# Side-chain substitutions in a nanobody against a Hyphomicrobiales peroxiredoxin

The target was a predicted peroxiredoxin from Hyphomicrobiales, possibly one domain of a larger protein. Its site combined strand surface with neighbouring loops and helices. All structures and changes in binding described here were computed, not measured.

Target: MHFAISATYGPTDPTRAMLPFIFATSAVQSGDSVTLMLFADAVFTAIEGVGAKLVPVGPPNRYEEIAAHPNVTLMVCKPCVEARGLAASALDKRVKLAGMNEFHAAAKQPDSRVVNF

Starting nanobody: QVQLQESGGGLVQAGGSLRLSCAASGHTNALSKVGWFRQAPGKEREFVGAIDLDGGGTSYADSVKDRFTISRDNAKNTVYLEMNNLKPEDTAVYYCAAGRDYDKELSDEENVDYWGQGTQVTVSS

The two are predicted to dock like this:
Amino acid sequence: MHFAISATYGPTDPTRAMLPFIFATSAVQSGDSVTLMLFADAVFTAIEGVGAKLVPVGPPNRYEEIAAHPNVTLMVCKPCVEARGLAASALDKRVKLAGMNEFHAAAKQPDSRVVNF
Amino acid sequence: QVQLQESGGGLVQAGGSLRLSCAASGHTNALSKVGWFRQAPGKEREFVGAIDLDGGGTSYADSVKDRFTISRDNAKNTVYLEMNNLKPEDTAVYYCAAGRDYDKELSDEENVDYWGQGTQVTVSS
């Protein structure tokens, strides 16, 4: 099964920023594949060195595990990155710069489920 | 975090055919496009062609259009360059190139995020 996960919360809300990564962890541990798309302020989580250092209240930090996972495609919304003045070179090298069409294609796959954070 | 390894280069007579392979390893899910460049001795590196991994098709430089074909094997994370009707001017080091930005064409070398080490193709007359 495939999960298309959208995320909108960034590092100013570290608990909500981490929830999509917690869900992705459960998904890949169950043998599922994941597309995780970071929209809006969530793109800040993908700045090199930022996601791994988030301190959520309660849940563990799963950023590194998910960003490195072979069954995860970690995407950042390129228009969102540009609107926030971020250079692509400042982002984690493991992210794919993508748009809504790419997320829509992942969500549209047979046996895909959509989860929004 | 992505490594690209070319293979399949060598010596071939003019009019012959050769297939190059580019095997990607590491975090390949970040890749949007894979393509090929070449550099002949004393010349600038030039774009050969690319494939969009998200279904956007293939593109080629005019000098190789109709003779070269790019294809991929998703199961092996491998992209191929099939070169037909080779000419002495096709003699070059061929480089695999990859990009992670859906919106950037690989024909602009500045958009390449990852380079292979290159493989020599020599076409004798």
């Amino acid at each position: 099964m495939h999960f298309a996960i959208s995320a909108t919360y960034g590092p100013t809300d570290p608990t909500r920023a981490m929830l999509p990564f917690i869900f992705a962890t459960s998904a890949v541990q169950s043998g599922d594949s994941v597309t995780l798309m970071l929209f809006a302020d969530a793109v800040f989580t993908a700045i090199e060195g930022v996601g791994a250092k988030l301190v959520p209240v309660g849940p563990p930090n799963r950023y590194e595990e998910i960003a490195a996972h072979p069954n995860v495609t970690l995407m950042v919304c390129k228009p969102c990155v540009e609107a926030r003045g971020l250079a692509a070179s400042a982002l984690d090298k493991r992210v794919k710069l993508a748009g809504m069409n790419e997320f829509h294609a992942a969500a549209k796959q047979p046996d895909s489920r959509v989860v929004n954070f | 975090q992505v490594q690209l390894q070319e293979s399949g280069g060598g010596l071939v007579q003019a009019g012959g055919s050769l297939r190059l392979s580019c095997a990607a390893s590491g975090h390949t899910n970040a890749l949007s496009k894979v393509g090929w460049f070449r550099q002949a001795p004393g010349k600038e590196r030039e774009f050969v062609g690319a494939i969009d991994l998200d279904g956007g098709g293939t593109s080629y430089a005019d000098s190789v259009k109709d003779r070269f074909t790019i294809s991929r094997d998703n199961a092996k994370n491998t992209v191929y360059l099939e070169m037909n009707n080779l000419k002495p001017e096709d003699t070059a080091v061929y480089y695999c190139a990859a990009g992670r930005d859906y919106d950037k064409e690989l024909s602009d070398e500045e958009n390449v995020d990852y380079w292979g080490q290159g493989t020599q193709v020599t076409v004798s007359s």

Numbering is sequential along each chain, not an antibody scheme. The binder's CDR1 lay against target A68, P70, V72, T73 and R94, while D54 in CDR2 paired with target K96. CDR3 met the backbone of target L97 and reached K78 and E102. Each trial altered the template, meaning the best design so far.

## Trial 1: R100->M

R100->M lowered predicted affinity. In CDR3, the arginine had hydrogen-bonded to the backbone of target A88, D92 and V95. The variant could not be placed reliably, perhaps because methionine lacks the donors that backbone carbonyls need.

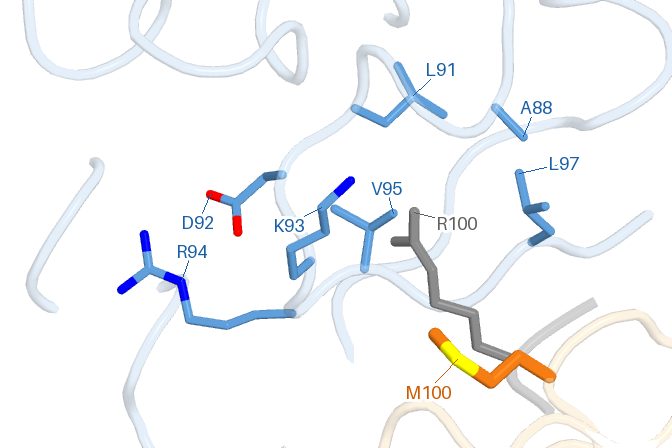
R100->M near target A88, D92 and V95, with the old side chain gray, the new one orange and target residues blue. Throughout, dashed lines are the polar contacts of just the one model drawn; the description keeps to bonds found in a majority of the models.

## Trial 2: D103->R

D103->R was a large loss for modelled binding. This CDR3 aspartate had formed a salt bridge with target K78. Arginine left the docking uncertain, plausibly because it brought positive charge up to that lysine.

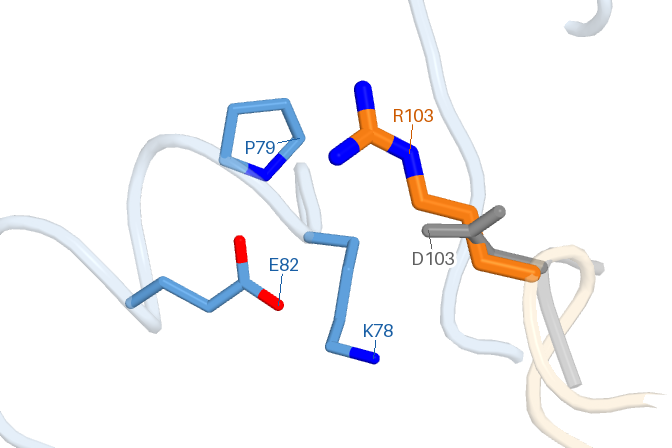
D103->R with target K78, P79 and E82.

## Trial 3: Y102->T

The prediction for Y102->T was a gain, and it entered the template. The CDR3 tyrosine had rested on target K78, A98, G99 and E102. Threonine kept the main-chain bond to L97, lay against K96, A98 and E102, and added hydrogen bonds to K78 and the L97 backbone. A short hydroxyl side chain apparently suited this strand edge. Binder Q1 also came to touch target K93.

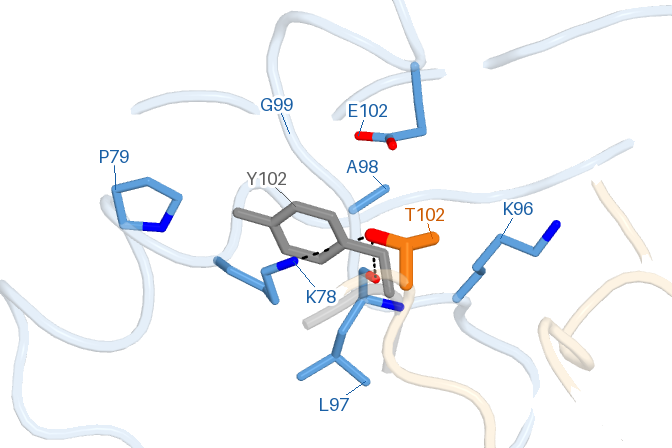
Y102->T with target K78, K96, L97, A98 and E102.

## Trial 4: S32->A

Computed binding was essentially unchanged by S32->A. The CDR1 serine had only grazed target K96. Alanine sat more closely against it, without evident benefit, so the template kept serine.

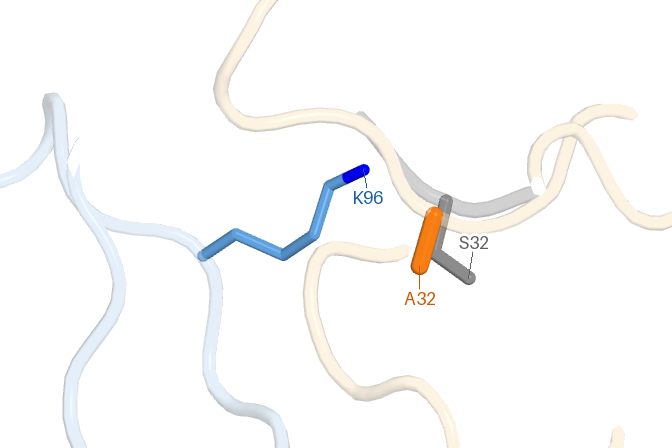
S32->A beside target K96.

## Trial 5: D54->L

With D54->L, the binder was expected to bind less tightly than the template. The salt bridge to target K96 disappeared, and leucine merely brushed E102. Binder S32 settled against K96, while Q1 left K93. A hydrocarbon was probably a poor match for these charged neighbours.

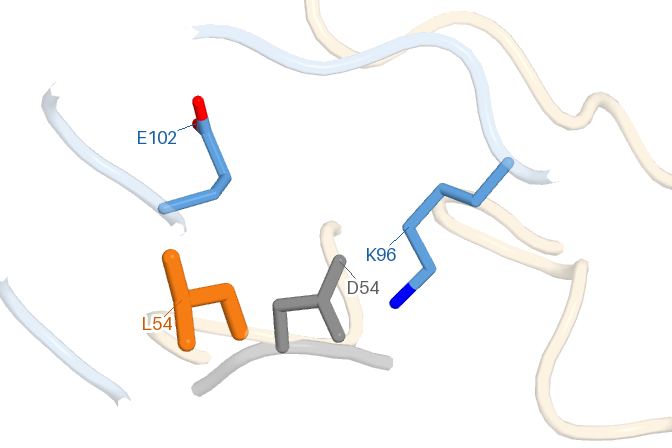
D54->L with target K96 and E102.

## Trial 6: R100->W

R100->W sharply reduced predicted affinity. As with methionine, no dependable binding mode emerged. Tryptophan's rigid ring presumably could not reproduce the arginine's hydrogen bonds to the target backbone at A88, D92 and V95.

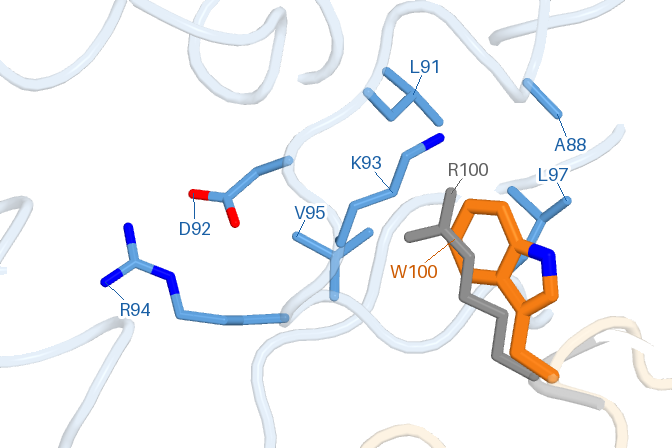
R100->W with target A88, D92, V95 and L97.

## Trial 7: D54->F

D54->F was a loss for modelled binding. Phenylalanine traded the salt bridge with target K96 for contact with E102 and A105. Even with a surface to lean on, a hydrophobic residue seemed less suitable here than an acid.

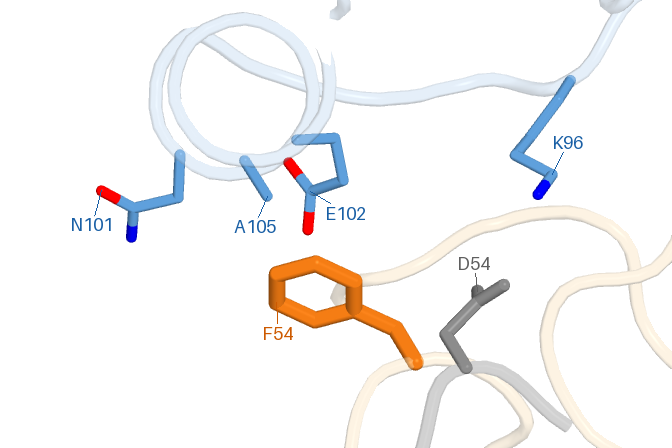
D54->F with target K96, E102 and A105.

## Trial 8: D103->F

The predicted verdict on D103->F was a gain, and it joined T102 in the template. Aspartate had paired with target K78, but also sat near the negative E102. Phenylalanine spread across K78, P79, A98 and G99, and binder H27 gained hydrogen bonds to the backbone of target A67 and R94. Covering this largely nonpolar patch and removing the repulsion probably outweighed the salt bridge.

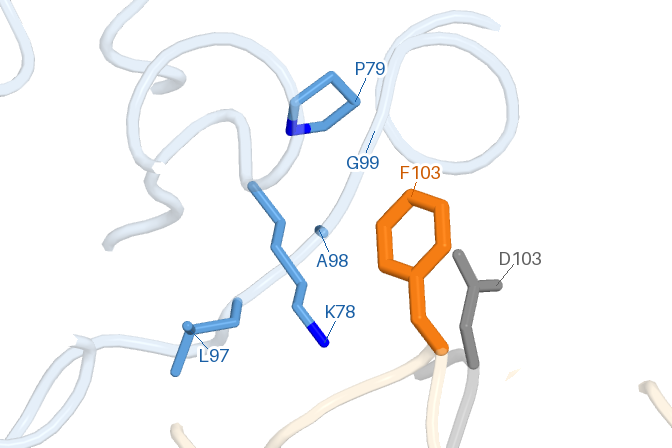
D103->F with target K78, P79, A98 and G99.

## Trial 9: A30->D

Computed binding fell steeply with A30->D. The CDR1 alanine had nestled against target R94. Aspartate touched V95 instead of forming a salt bridge, and binder H27 lost its bond to the R94 backbone. The spot may have been too confined for a carboxylate.

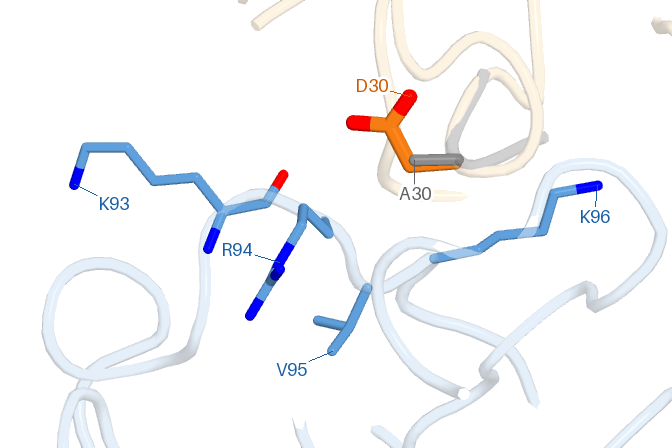
A30->D with target R94 and V95.

## Trial 10: D101->G

The D101->G variant was expected to bind far more weakly than the template. This CDR3 aspartate had lain against target K78 and L97, forming a salt bridge with the lysine. Glycine removed the side chain, may have loosened the loop, and gave no trustworthy complex.

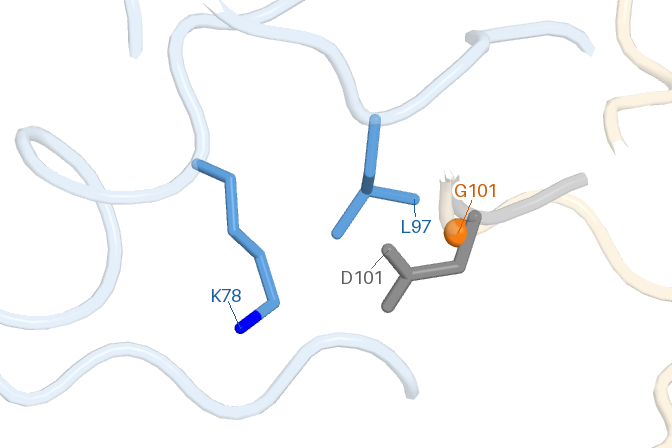
D101->G with target K78 and L97.

## Trial 11: D101->Y

D101->Y caused a large drop in predicted affinity. Again the binder could not be positioned with confidence. Since neither glycine nor a large ring served, the likely requirement was a compact acid facing target K78.

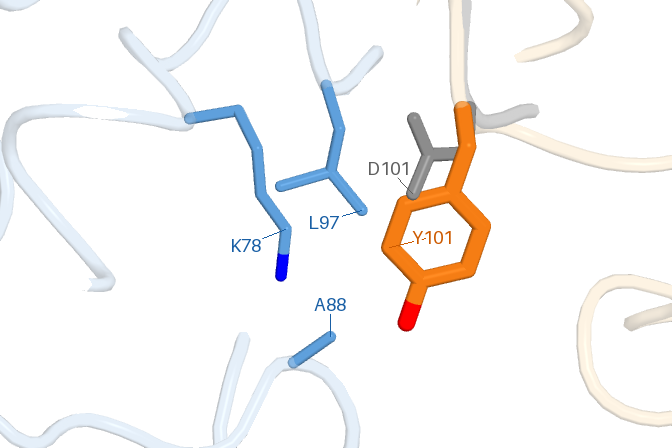
D101->Y with target K78, A88 and L97.

## Trial 12: T102->F

T102->F was a heavy loss for modelled binding. Phenylalanine retained the main-chain bond to target L97 and contact with E102, but lost threonine's additional bond to L97 and its fit against K96 and A98. Like the original tyrosine, it was probably too bulky.

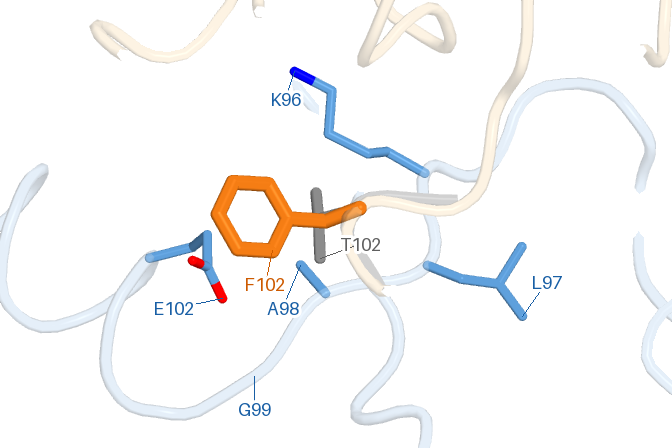
T102->F with target K96, L97, A98 and E102.

## Trial 13: N29->Y

The prediction for N29->Y was a large loss. In CDR1, asparagine had hydrogen-bonded to the backbone of target P70 and V72 and touched T73. Tyrosine instead bonded to the A68 backbone and leaned on P70. Binder H27 lost its backbone bonds and R100 its packing on target K93, suggesting that the ring disturbed the wider interface.

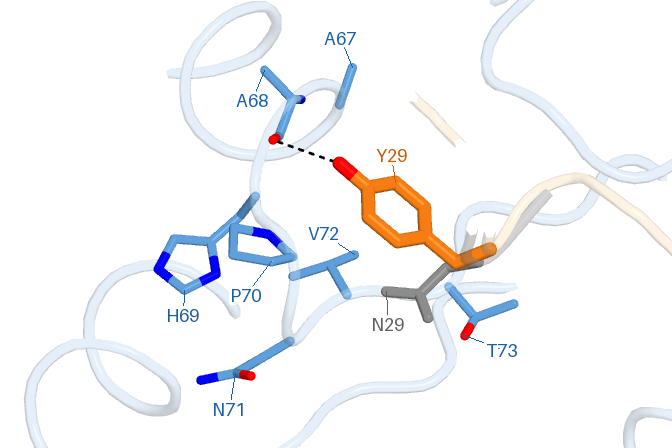
N29->Y with target A68, P70, V72 and T73.

## Trial 14: D54->E

Computed binding held about level with D54->E, and the template kept aspartate. Glutamate made no persistent target contact, and binder H27 lost its bonds to target A67 and R94. The contacts did not explain this tolerance, though negative charge near target K96 may have mattered more than a fixed salt bridge.

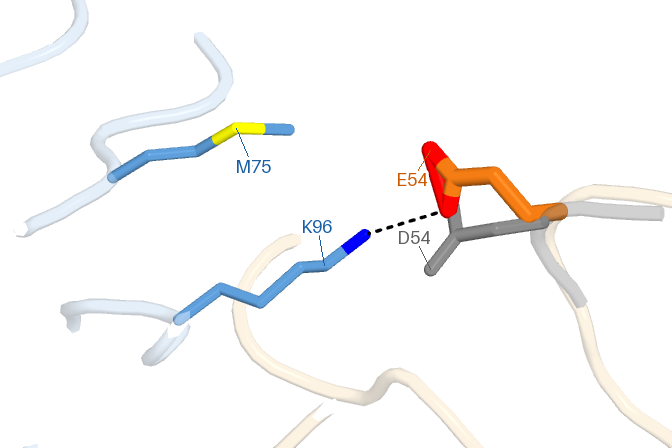
D54->E with target M75 and K96.

## Trial 15: S32->F

With S32->F, the binder was expected to bind less tightly than the template. Serine by now lay against target K96, whereas phenylalanine scarcely reached it, and binder H27 lost its bond to target R94. There was probably too little room for a ring beside the lysine.

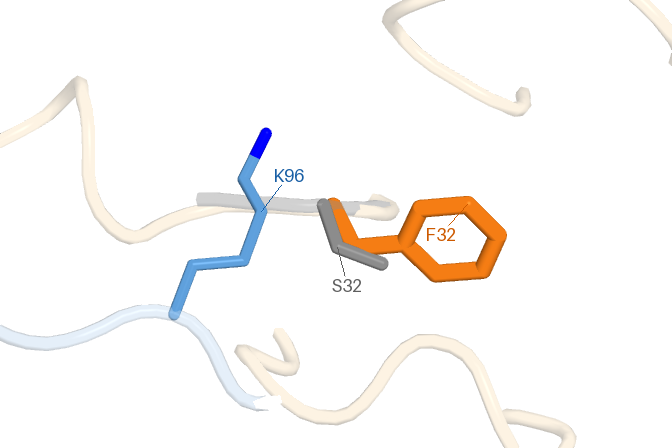
S32->F beside target K96.

## Trial 16: T102->R

T102->R lowered predicted affinity. Arginine formed a salt bridge with target E102 and kept the main-chain pairing with L97, but gave up threonine's additional L97 bond and its K96 contact. Binder F103 left target P79, and H27 lost its backbone bonds. The charge pair apparently could not make up for a poorer fit.

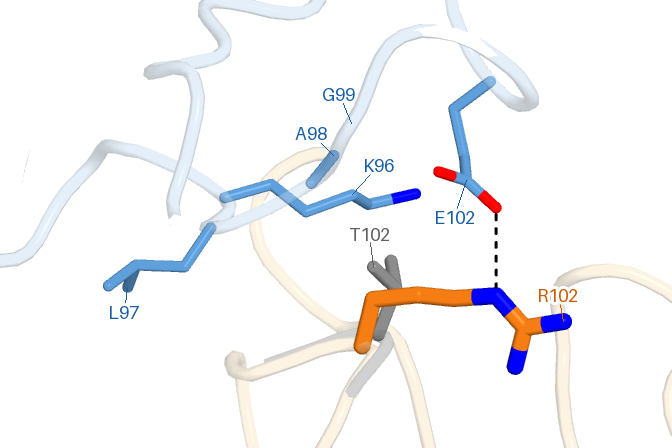
T102->R with target K96, L97, A98 and E102.

## Trial 17: N29->D

N29->D was a loss for modelled binding. Aspartate still touched target T73, but the bonds to the P70 and V72 backbone vanished, as did binder H27's bond to target R94. Aspartate has asparagine's shape without its amide donor, which was probably what those carbonyls needed.

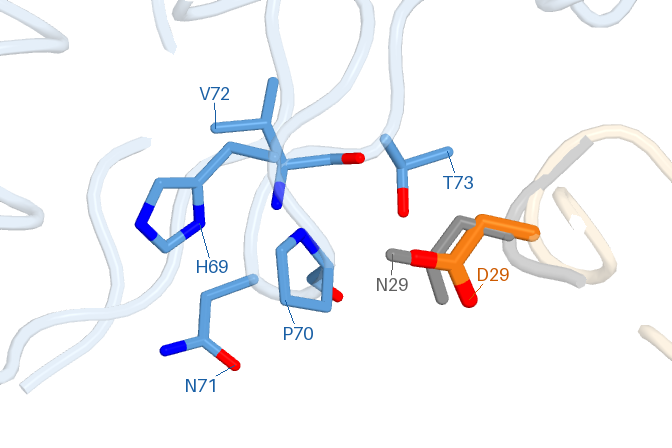
N29->D with target P70, V72 and T73.

## Trial 18: S32->A

The predicted verdict on S32->A, in the template now carrying F103, was a gain, and it was kept. Alanine lay against target K96 as serine had. Binder D54 gained packing on target K96 and E102, and R100 a bond to the K93 backbone, while H27 lost its bonds to A67 and R94. Since the same substitution had been neutral earlier, its benefit seemed to depend on a subtle reseating that F103 allowed.

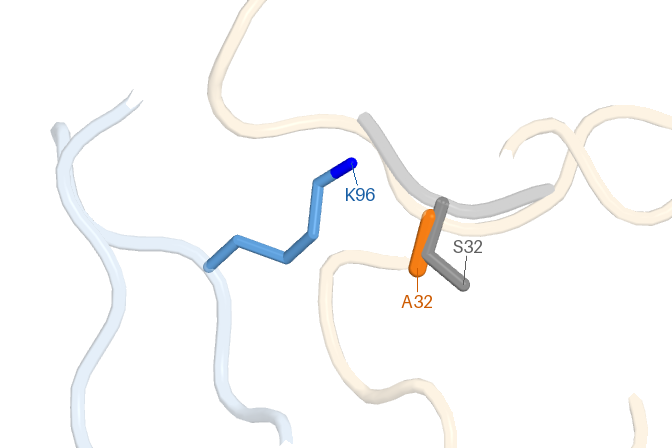
S32->A beside target K96.

## The resulting design

The best design carried S32->A, Y102->T and D103->F. It had a confidently modelled interface and was predicted to bind far better than the starting nanobody.

Final nanobody: QVQLQESGGGLVQAGGSLRLSCAASGHTNALAKVGWFRQAPGKEREFVGAIDLDGGGTSYADSVKDRFTISRDNAKNTVYLEMNNLKPEDTAVYYCAAGRDTFKELSDEENVDYWGQGTQVTVSS

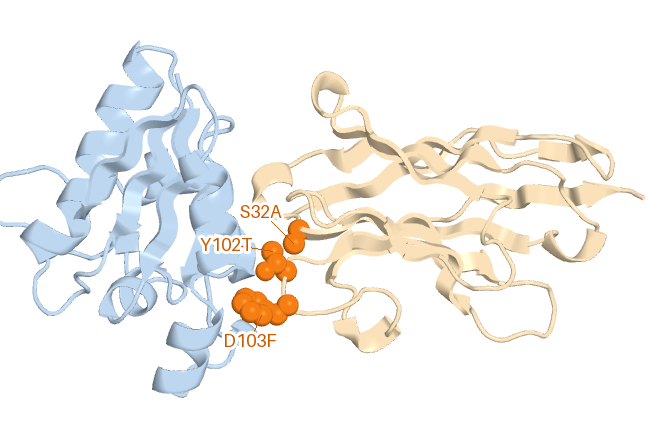
The whole final complex, with the target pale blue, the binder pale orange and the side chains that differ from the start as orange spheres.

## What this target wants from a binder

The predictions favored a CDR3 paired with the target backbone at L97, with a distinct side chain at each binder position. These were arginine at 100 for the backbone around V95, aspartate at 101 for K78, a small hydroxyl residue at 102 beside L97, and an aromatic ring at 103 over P79, A98 and G99.

Outside CDR3, they favored asparagine at binder position 29 for the target's P70 and V72 backbone, alanine at 30 against R94, a small residue at 32 against K96, and an acid at 54 near that same lysine.

They disfavored bulk at binder positions 29, 32 and 102, acids at 29 and 30, hydrophobic replacements at 54 and 100, loss of the acid at 101, and positive charge at 103. Charge pairing alone was a poor guide: predicted binding improved when a salt bridge gave way to packing at 103, and worsened when one was added at 102.